Designing a Minibinder Against a Leuconostoc DUF1642 Protein

The target was a DUF1642 domain-containing protein from Leuconostoc.

Target sequence: MKFTEEHFNKLVMLQEKEYPNNVYSSSKSGYNNIDEALKKYDLELYRFVEDNDLENQVVALMNLETREWAYDKFVEKEKRYIWKLNGLYLVKSTGDGSIFFGSHDASMALSTSQVMEWGYNPKMFDREEMQ

Starting binder sequence: MKFSDEEQDILEEFKELLEKAAEEGDDDLIAKALALISQADDTGNRDFYFYLYAQLLKVIEKR

The two are predicted to dock like this:
């Protein structure tokens, strides 16, 4: 069972809040009371971890030395696509992050969640899978 | 490098986890090996702890 990107962001925030000097997080002192801290911080995430036996993976995601590897292995990344409708493409504004129609050359890979967040219906689009 | 009998038992379990992870492509076993390093810290031998940690980091750098 994999973590969502939202789960991962919460674990990073917890690490920064409760274990801010955890560049050495492989040490015992960096991980003491993590179950208690997680339960207090976010009960839904705690239950997800407990129900799926992901305690070891939580440690790997919070340890700054292993985090990049653990993210790659244990976090489900949202697929991103190029979204096309009627010859136009969805693009993301560099200014305010809004998503609007533009040219193919300005198009970028967007997740289904990003498209829906800005009020678009993903089913109306042709989408191109990225590598 | 010479380790106590307790430390040697931990080292053998650690090696078995990493070998099985490589054989089966099972990254959960690498995470379990990291958790075992935390238990090794309880022995109070910082050199042993850092030795295991260095070995783990070499494994994940290749993967």
């Amino acid at each position: 069972m994999k973590f969502t990107e939202e789960h991962f962001n919460k674990l990073v925030m917890l690490q920064e809040k409760e274990y801010p000097n955890n560049v050495y997080s492989s040490s015992k002192s960096g991980y003491n009371n993590i179950d208690e801290a997680l339960k207090k911080y976010d009960l839904e995430l705690y239950r997800f971890v407990e129900d799926n036996d992901l305690e070891n993976q939580v440690v790997a995601l919070m340890n700054l030395e292993t985090r990049e590897w653990a993210y790659d292995k244990f976090v489900e990344k949202e697929k991103r696509y190029i979204w096309k409708l009627n010859g136009l493409y969805l693009v993301k504004s560099t200014g305010d992050g809004s998503i609007f129609f533009g040219s193919h050359d300005a198009s970028m890979a967007l997740s289904t969640s990003q498209v829906m967040e800005w009020g678009y219906n993903p089913k109306m689009f042709d989408r191109e899978e990225m590598q | 490098m010479k380790f106590s009998d307790e430390e040697q038992d931990i080292l053998e379990e650690f090696k078995e986890l990493l070998e099985k992870a490589a054989e089966e492509g099972d990254d959960d076993l690498i995470a379990k090996a990291l958790a075992l390093i935390s238990q090794a810290d309880d022995t109070g031998n910082r050199d042993f702890y850092f030795y295991l940690y260095a070995q783990l980091l070499k494994v994940i750098e290749k993967r």

All structures and binding outcomes here were computed, not measured.

1. The binding prediction for leucine 57 to valine was a loss against the parent, the best design so far. In the binder's third helix, Leu57 had lightly touched target Glu65 and Thr66. Valine made no lasting contact, perhaps because it is shorter, and binder Leu34 and Tyr53 lost contacts with target Val59 and Asn63, respectively.

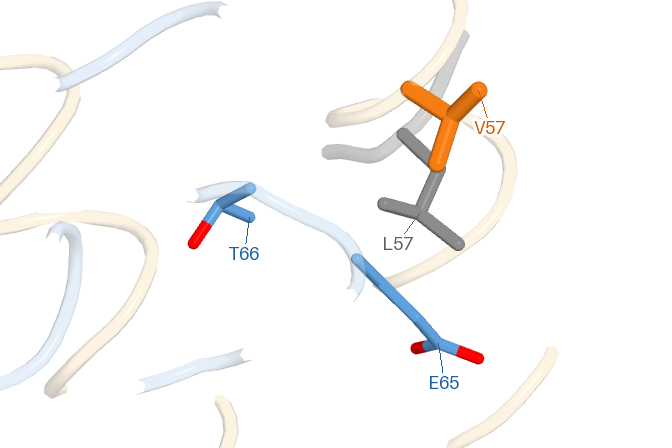
Leucine 57 to valine near target Glu65 and Thr66, with the old side chain gray, the new one orange and target residues blue. Only one of the repeated predictions is pictured each time, with dashes for its possible hydrogen bonds; the text counts only contacts that most of the models share.

2. The serine 38 to glutamine variant was predicted to be inconsequential, and the parent stayed. Both residues at this second-helix position hydrogen-bonded to target Ser26, which may explain the tolerance. Binder Leu57 gained contact with target Glu65, while binder Tyr49 lost a hydrogen bond to Ser26.

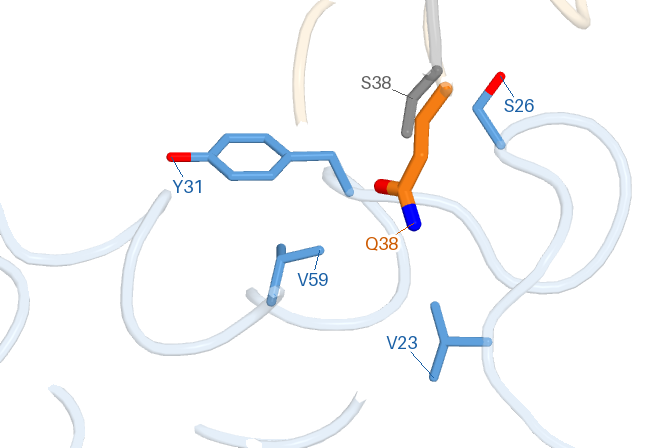
Serine 38 to glutamine, with target Val23, Ser26, Tyr31 and Val59.

3. Aspartate 5 to proline, lysine 32 to glutamate and alanine 35 to glutamine were computed together against the parent; binding was about level, and none was kept. Position 5, in the first helix, made no lasting target contact, and position 32 only grazed target Asn56 with either charge. Gln35 rested more fully against Asn56 than alanine had, without evident benefit.

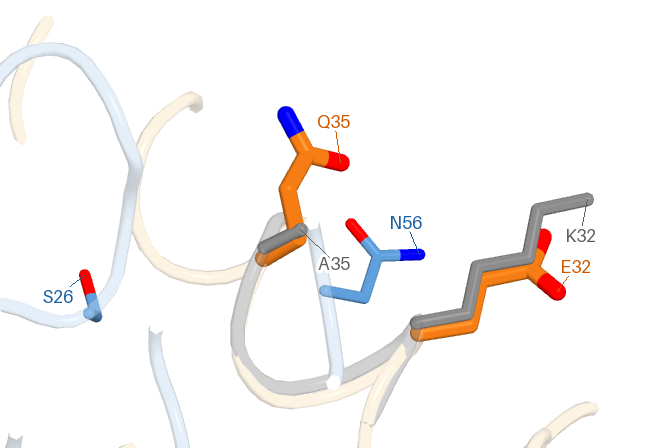
Alanine 35 to glutamine and lysine 32 to glutamate, with target Ser26 and Asn56.

4. Tyrosine 53 to methionine left predicted binding much the same and was not retained. In the third helix, methionine preserved the contact with target Glu65 but, lacking a hydroxyl, gave up the hydrogen bond to target Asn63. That bond therefore seemed dispensable.

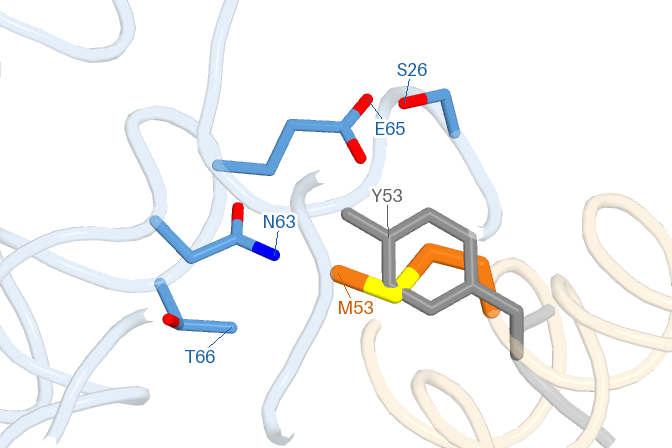
Tyrosine 53 to methionine, with target Ser26, Asn63, Glu65 and Thr66.

5. One edit was made to the second helix, aspartate 41 to threonine, and the predicted outcome was essentially no change. Aspartate had brushed target Ser27 and Lys28, whereas threonine settled against Ser27. This loop contact apparently added little, and the parent stood.

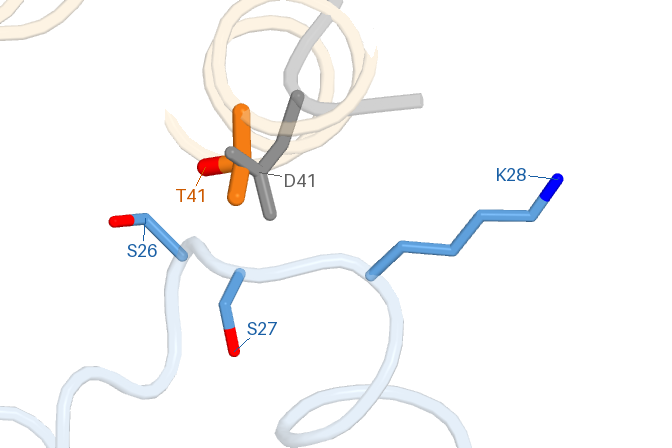
Aspartate 41 to threonine, with target Ser26, Ser27 and Lys28.

6. For aspartate 27 to arginine, leucine 34 to alanine and serine 38 to glutamate, the prediction was a large loss, with no reliable bound structure. Binder Asp27 had lain against target Trp69 and Phe74 and formed a salt bridge with Lys73, which arginine would be expected to repel. Leu34 had covered target Val59, Ala60 and Thr66, and Ser38 had bonded to the backbone of target Ser26. Any of the three edits could have contributed.

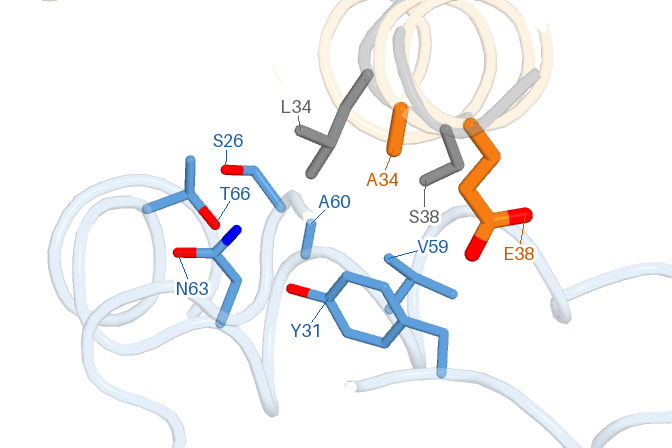
Serine 38 to glutamate and leucine 34 to alanine, laid onto the parent's pose, with target Ser26, Val59, Ala60 and Thr66.

7. The variant combining aspartate 42 to glutamate, isoleucine 60 to leucine and arginine 63 to phenylalanine was predicted to be highly detrimental. Its position on the target was uncertain. In the parent, Asp42 had formed a salt bridge with target Lys28, Ile60 had fitted against target Thr66 and Trp69, and the terminal Arg63 had grazed Trp69 and Lys73. The first two edits were chemically conservative, but their effects could not be separated from the third.

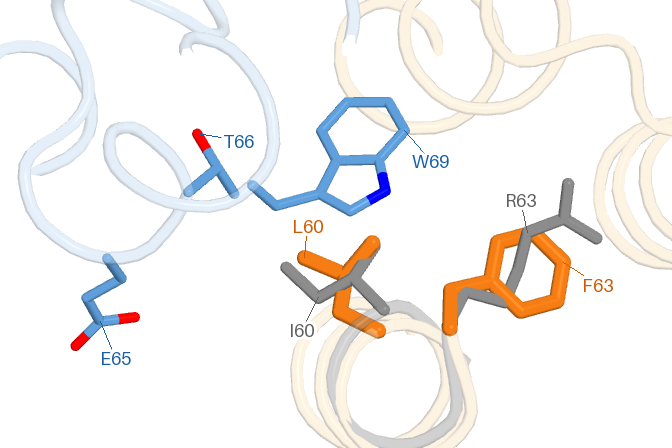
Isoleucine 60 to leucine and arginine 63 to phenylalanine, with target Glu65, Thr66 and Trp69.

8. Isoleucine 60 to proline was computed against the parent; the outcome was strongly negative for binding, and no dependable complex emerged. Proline lacks the backbone amide hydrogen that a helix needs. It probably distorted the end of the third helix while removing the nonpolar bulk that had met target Thr66 and Trp69.

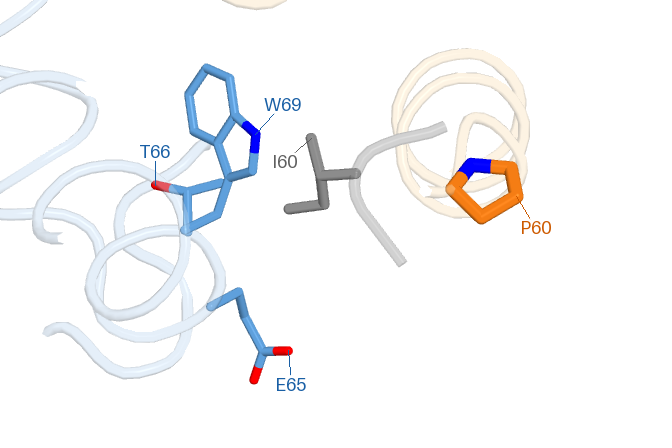
Isoleucine 60 to proline, laid onto the parent's pose, with target Glu65, Thr66 and Trp69.

9. Alanine 31 to leucine, alanine 35 to serine and aspartate 42 to tyrosine made predicted binding far weaker, leaving the binding mode unresolved. Binder Ala31 had nestled against target Asn56, Gln57 and Phe74, where leucine may have been too large. However, tyrosine also removed the charge that had paired with target Lys28, so the cause remained open. Ala35 had only skimmed Asn56.

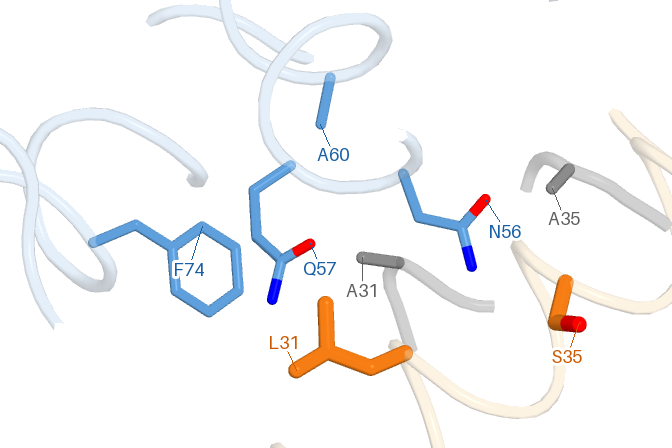
Alanine 31 to leucine and alanine 35 to serine, with target Asn56, Gln57, Ala60 and Phe74.

10. Three edits were made: lysine 32 to glutamate, glutamine 39 to asparagine and arginine 46 to valine. The predicted outcome was an improvement, and this variant became the parent. Position 32 still only grazed target Asn56, and positions 39 and 46 had no lasting target contact before or after. Binder Leu57 gained contact with target Glu65 and binder Tyr49 lost its bond to target Ser26, but both had also happened in variant 2 without benefit. The contacts did not explain the gain.

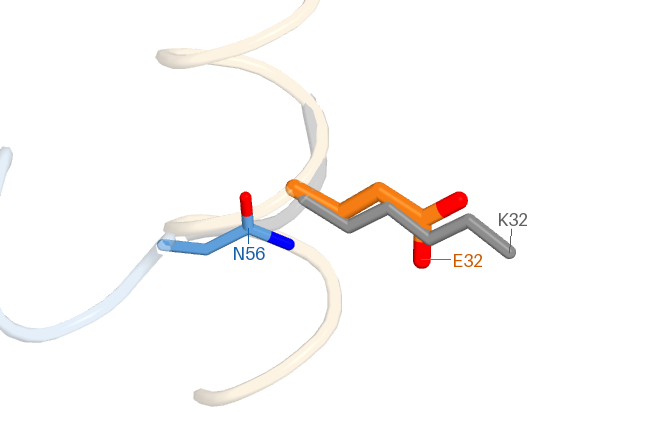
Lysine 32 to glutamate, with target Asn56.

11. The binding prediction for arginine 63 to glutamine was a gain, and the edit was carried forward. At the binder's C-terminus, arginine had made a backbone hydrogen bond to target Lys73. Glutamine also bonded to Lys73 and lay against both it and Trp69, although binder Leu34 lost touch with target Val59. A neutral polar side chain plausibly suited the neighborhood of a lysine better than another positive charge.

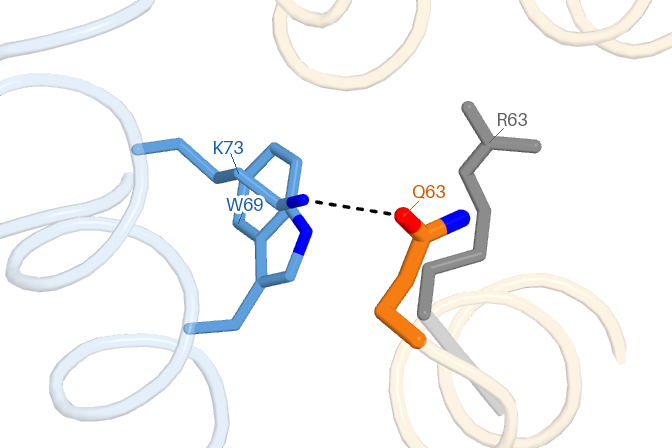
Arginine 63 to glutamine, with target Trp69 and Lys73.

12. The variant with glutamate 32 to arginine, tyrosine 53 to tryptophan and isoleucine 60 to valine was predicted to be severely detrimental. It could not be placed reliably on the target. In this parent, Tyr53 hydrogen-bonded to target Asn63, Glu65 and the backbone of Tyr24. Tryptophan may have crowded that site, or valine may have covered target Thr66 and Trp69 less well. Glu32, only marginally in contact, seemed a less likely cause.

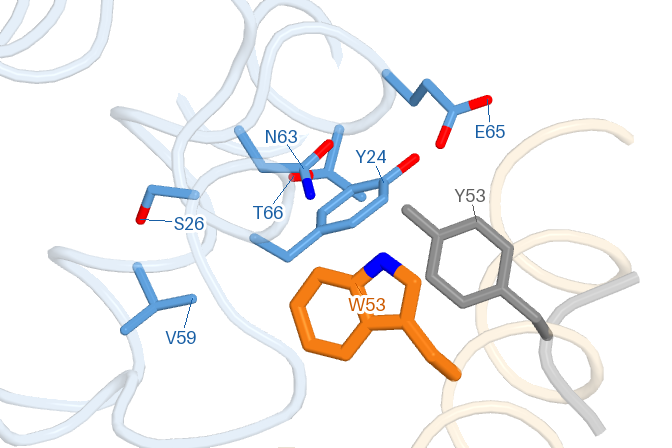
Tyrosine 53 to tryptophan, with target Tyr24, Ser26, Asn63 and Glu65.

13. Alanine 35 to glutamine, serine 38 to glutamine and aspartate 41 to valine were computed against the parent; the outcome was negative for binding. Gln35 met target Asn56 and Val59 but lost alanine's backbone hydrogen bond with target Ser26. Gln38 reached target Ser29 and Gly30, and Val41 brushed Ser26. Meanwhile binder Ala31 lost contact with target Gln57, and binder Gln63 no longer lay against Trp69 and Lys73. Both glutamines had been tolerated separately in the starting design, so the combination, the valine or the changed parent may have been responsible.

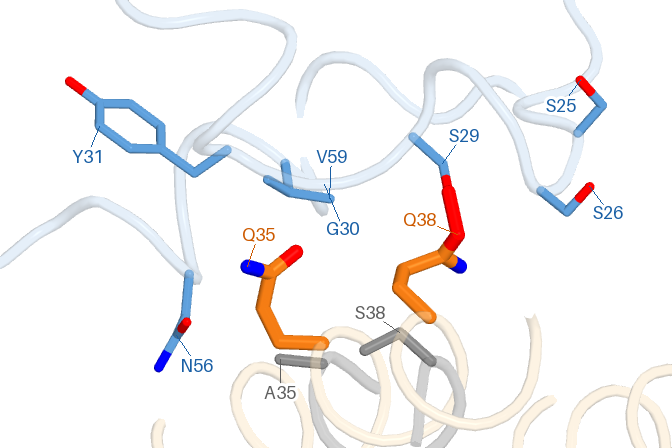
Serine 38 to glutamine and alanine 35 to glutamine, with target Ser26, Ser29, Gly30, Asn56 and Val59.

14. Glutamate 32 to arginine, tyrosine 53 to histidine and leucine 57 to methionine made predicted binding little different, and the parent stayed. The binder shifted on the target, and its Gln63 traded close contact with Trp69 and Lys73 for a hydrogen bond to Trp69. His53 kept the bonds to target Asn63 and Glu65, though not to Tyr24, and Met57 still met Glu65, which may explain the tolerance. Arg32 only skimmed target Asn56.

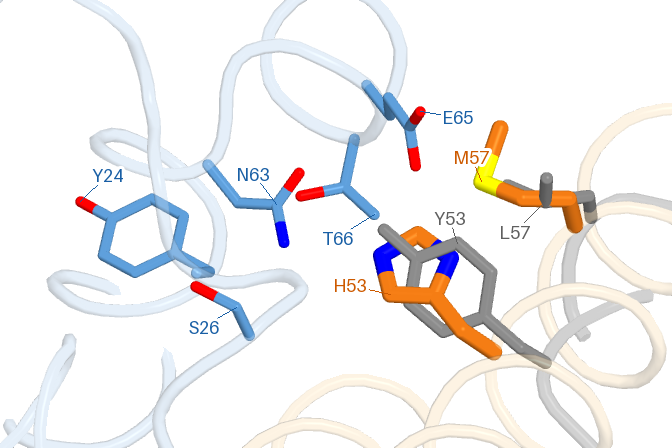
Tyrosine 53 to histidine and leucine 57 to methionine, with target Tyr24, Asn63, Glu65 and Thr66.

15. The second helix received three edits: aspartate 27 to glutamate, glutamate 32 to glycine and leucine 34 to methionine. The predicted outcome was a steep decline, without a trustworthy complex. Longer side chains may have upset the fit of Asp27 against target Lys73 or of Leu34 against target Ser26, Ala60 and Thr66, and glycine may have loosened the helix. No edit was tested alone.

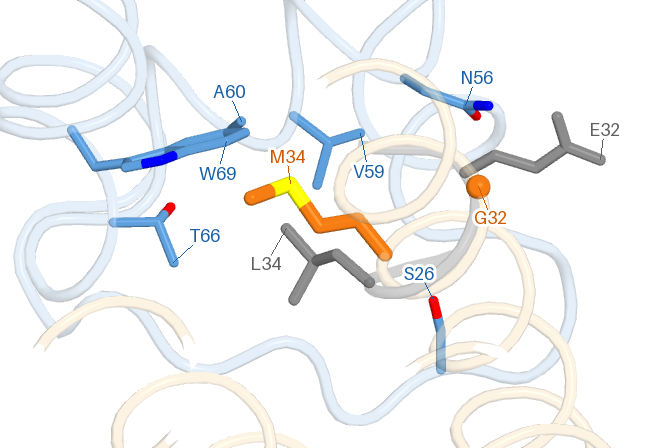
Leucine 34 to methionine and glutamate 32 to glycine, with target Ser26, Asn56, Ala60 and Thr66.

16. The binding prediction for leucine 34 to alanine was a large loss. Leucine had spanned target Ser26, Ala60 and Thr66, whereas alanine only grazed Val59. Binder Tyr53 also lost its bond to target Glu65, and binder Gln63 its close fit against Trp69 and Lys73. This single edit suggested that the interface depended on nonpolar bulk here, and it might by itself have accounted for variant 6.

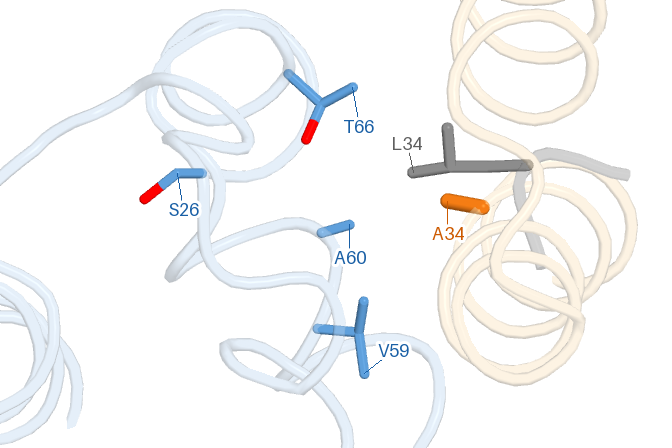
Leucine 34 to alanine, with target Ser26, Val59, Ala60 and Thr66.

17. The variant with alanine 31 to phenylalanine, isoleucine 60 to arginine and glutamine 63 to phenylalanine was predicted to be highly detrimental. No credible bound arrangement was found. Phe31 may have overfilled the space beside target Asn56, Gln57 and Phe74, Arg60 put a charge where isoleucine had met target Trp69, and Phe63 lacked an amide to bond with target Lys73. Their individual effects were unknown.

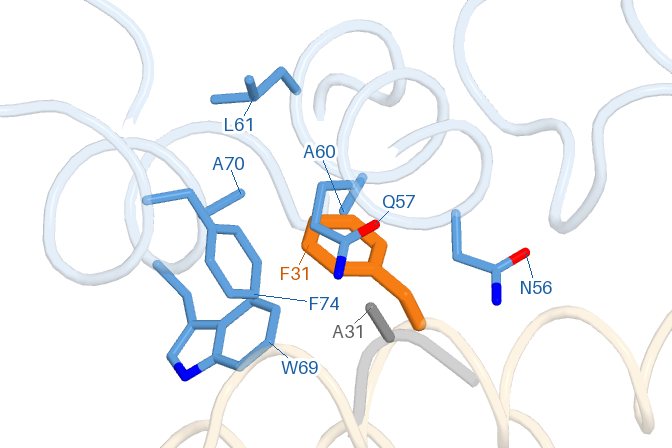
Alanine 31 to phenylalanine, laid onto the parent's pose, with target Asn56, Gln57, Ala60 and Phe74.

The best design was variant 11, which was predicted to bind better than the start and had a confidently modelled interface. It carried lysine 32 to glutamate, glutamine 39 to asparagine, arginine 46 to valine and arginine 63 to glutamine.

Final binder sequence: MKFSDEEQDILEEFKELLEKAAEEGDDDLIAEALALISNADDTGNVDFYFYLYAQLLKVIEKQ

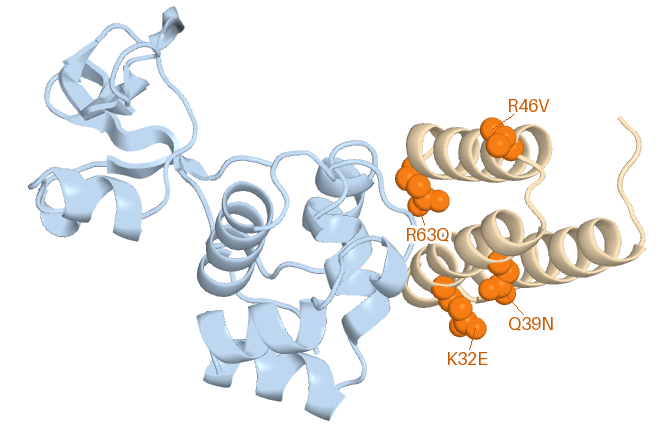
The final complex, with the target pale blue, the binder pale orange and side chains that differ from the start as orange spheres.

Against this target, the predictions favor an interface carried by the binder's second and third helices. Single edits support leucine at 34, against target Ser26, Ala60 and Thr66, and neutral, polar glutamine at 63, beside target Trp69 and Lys73. Position 57, next to target Glu65, appears to need the reach of leucine or methionine. Position 53 is more accommodating, accepting tyrosine, methionine or, alongside other edits, histidine.

On less direct evidence, mostly from combined edits, the predictions favor keeping Asp27 paired with target Lys73, a small Ala31 beside target Asn56, Gln57 and Phe74, and Ile60 against target Thr66 and Trp69. Binder Asp28, bonded to Gln57, and Ile30, against Trp69, persisted but were never varied. Position 32 tolerates either charge, and added contacts from positions 35, 38 and 41 brought no predicted gain. The clearest things to avoid are alanine at 34, proline at 60 and valine at 57, with bulky residues at 31 a likely further risk.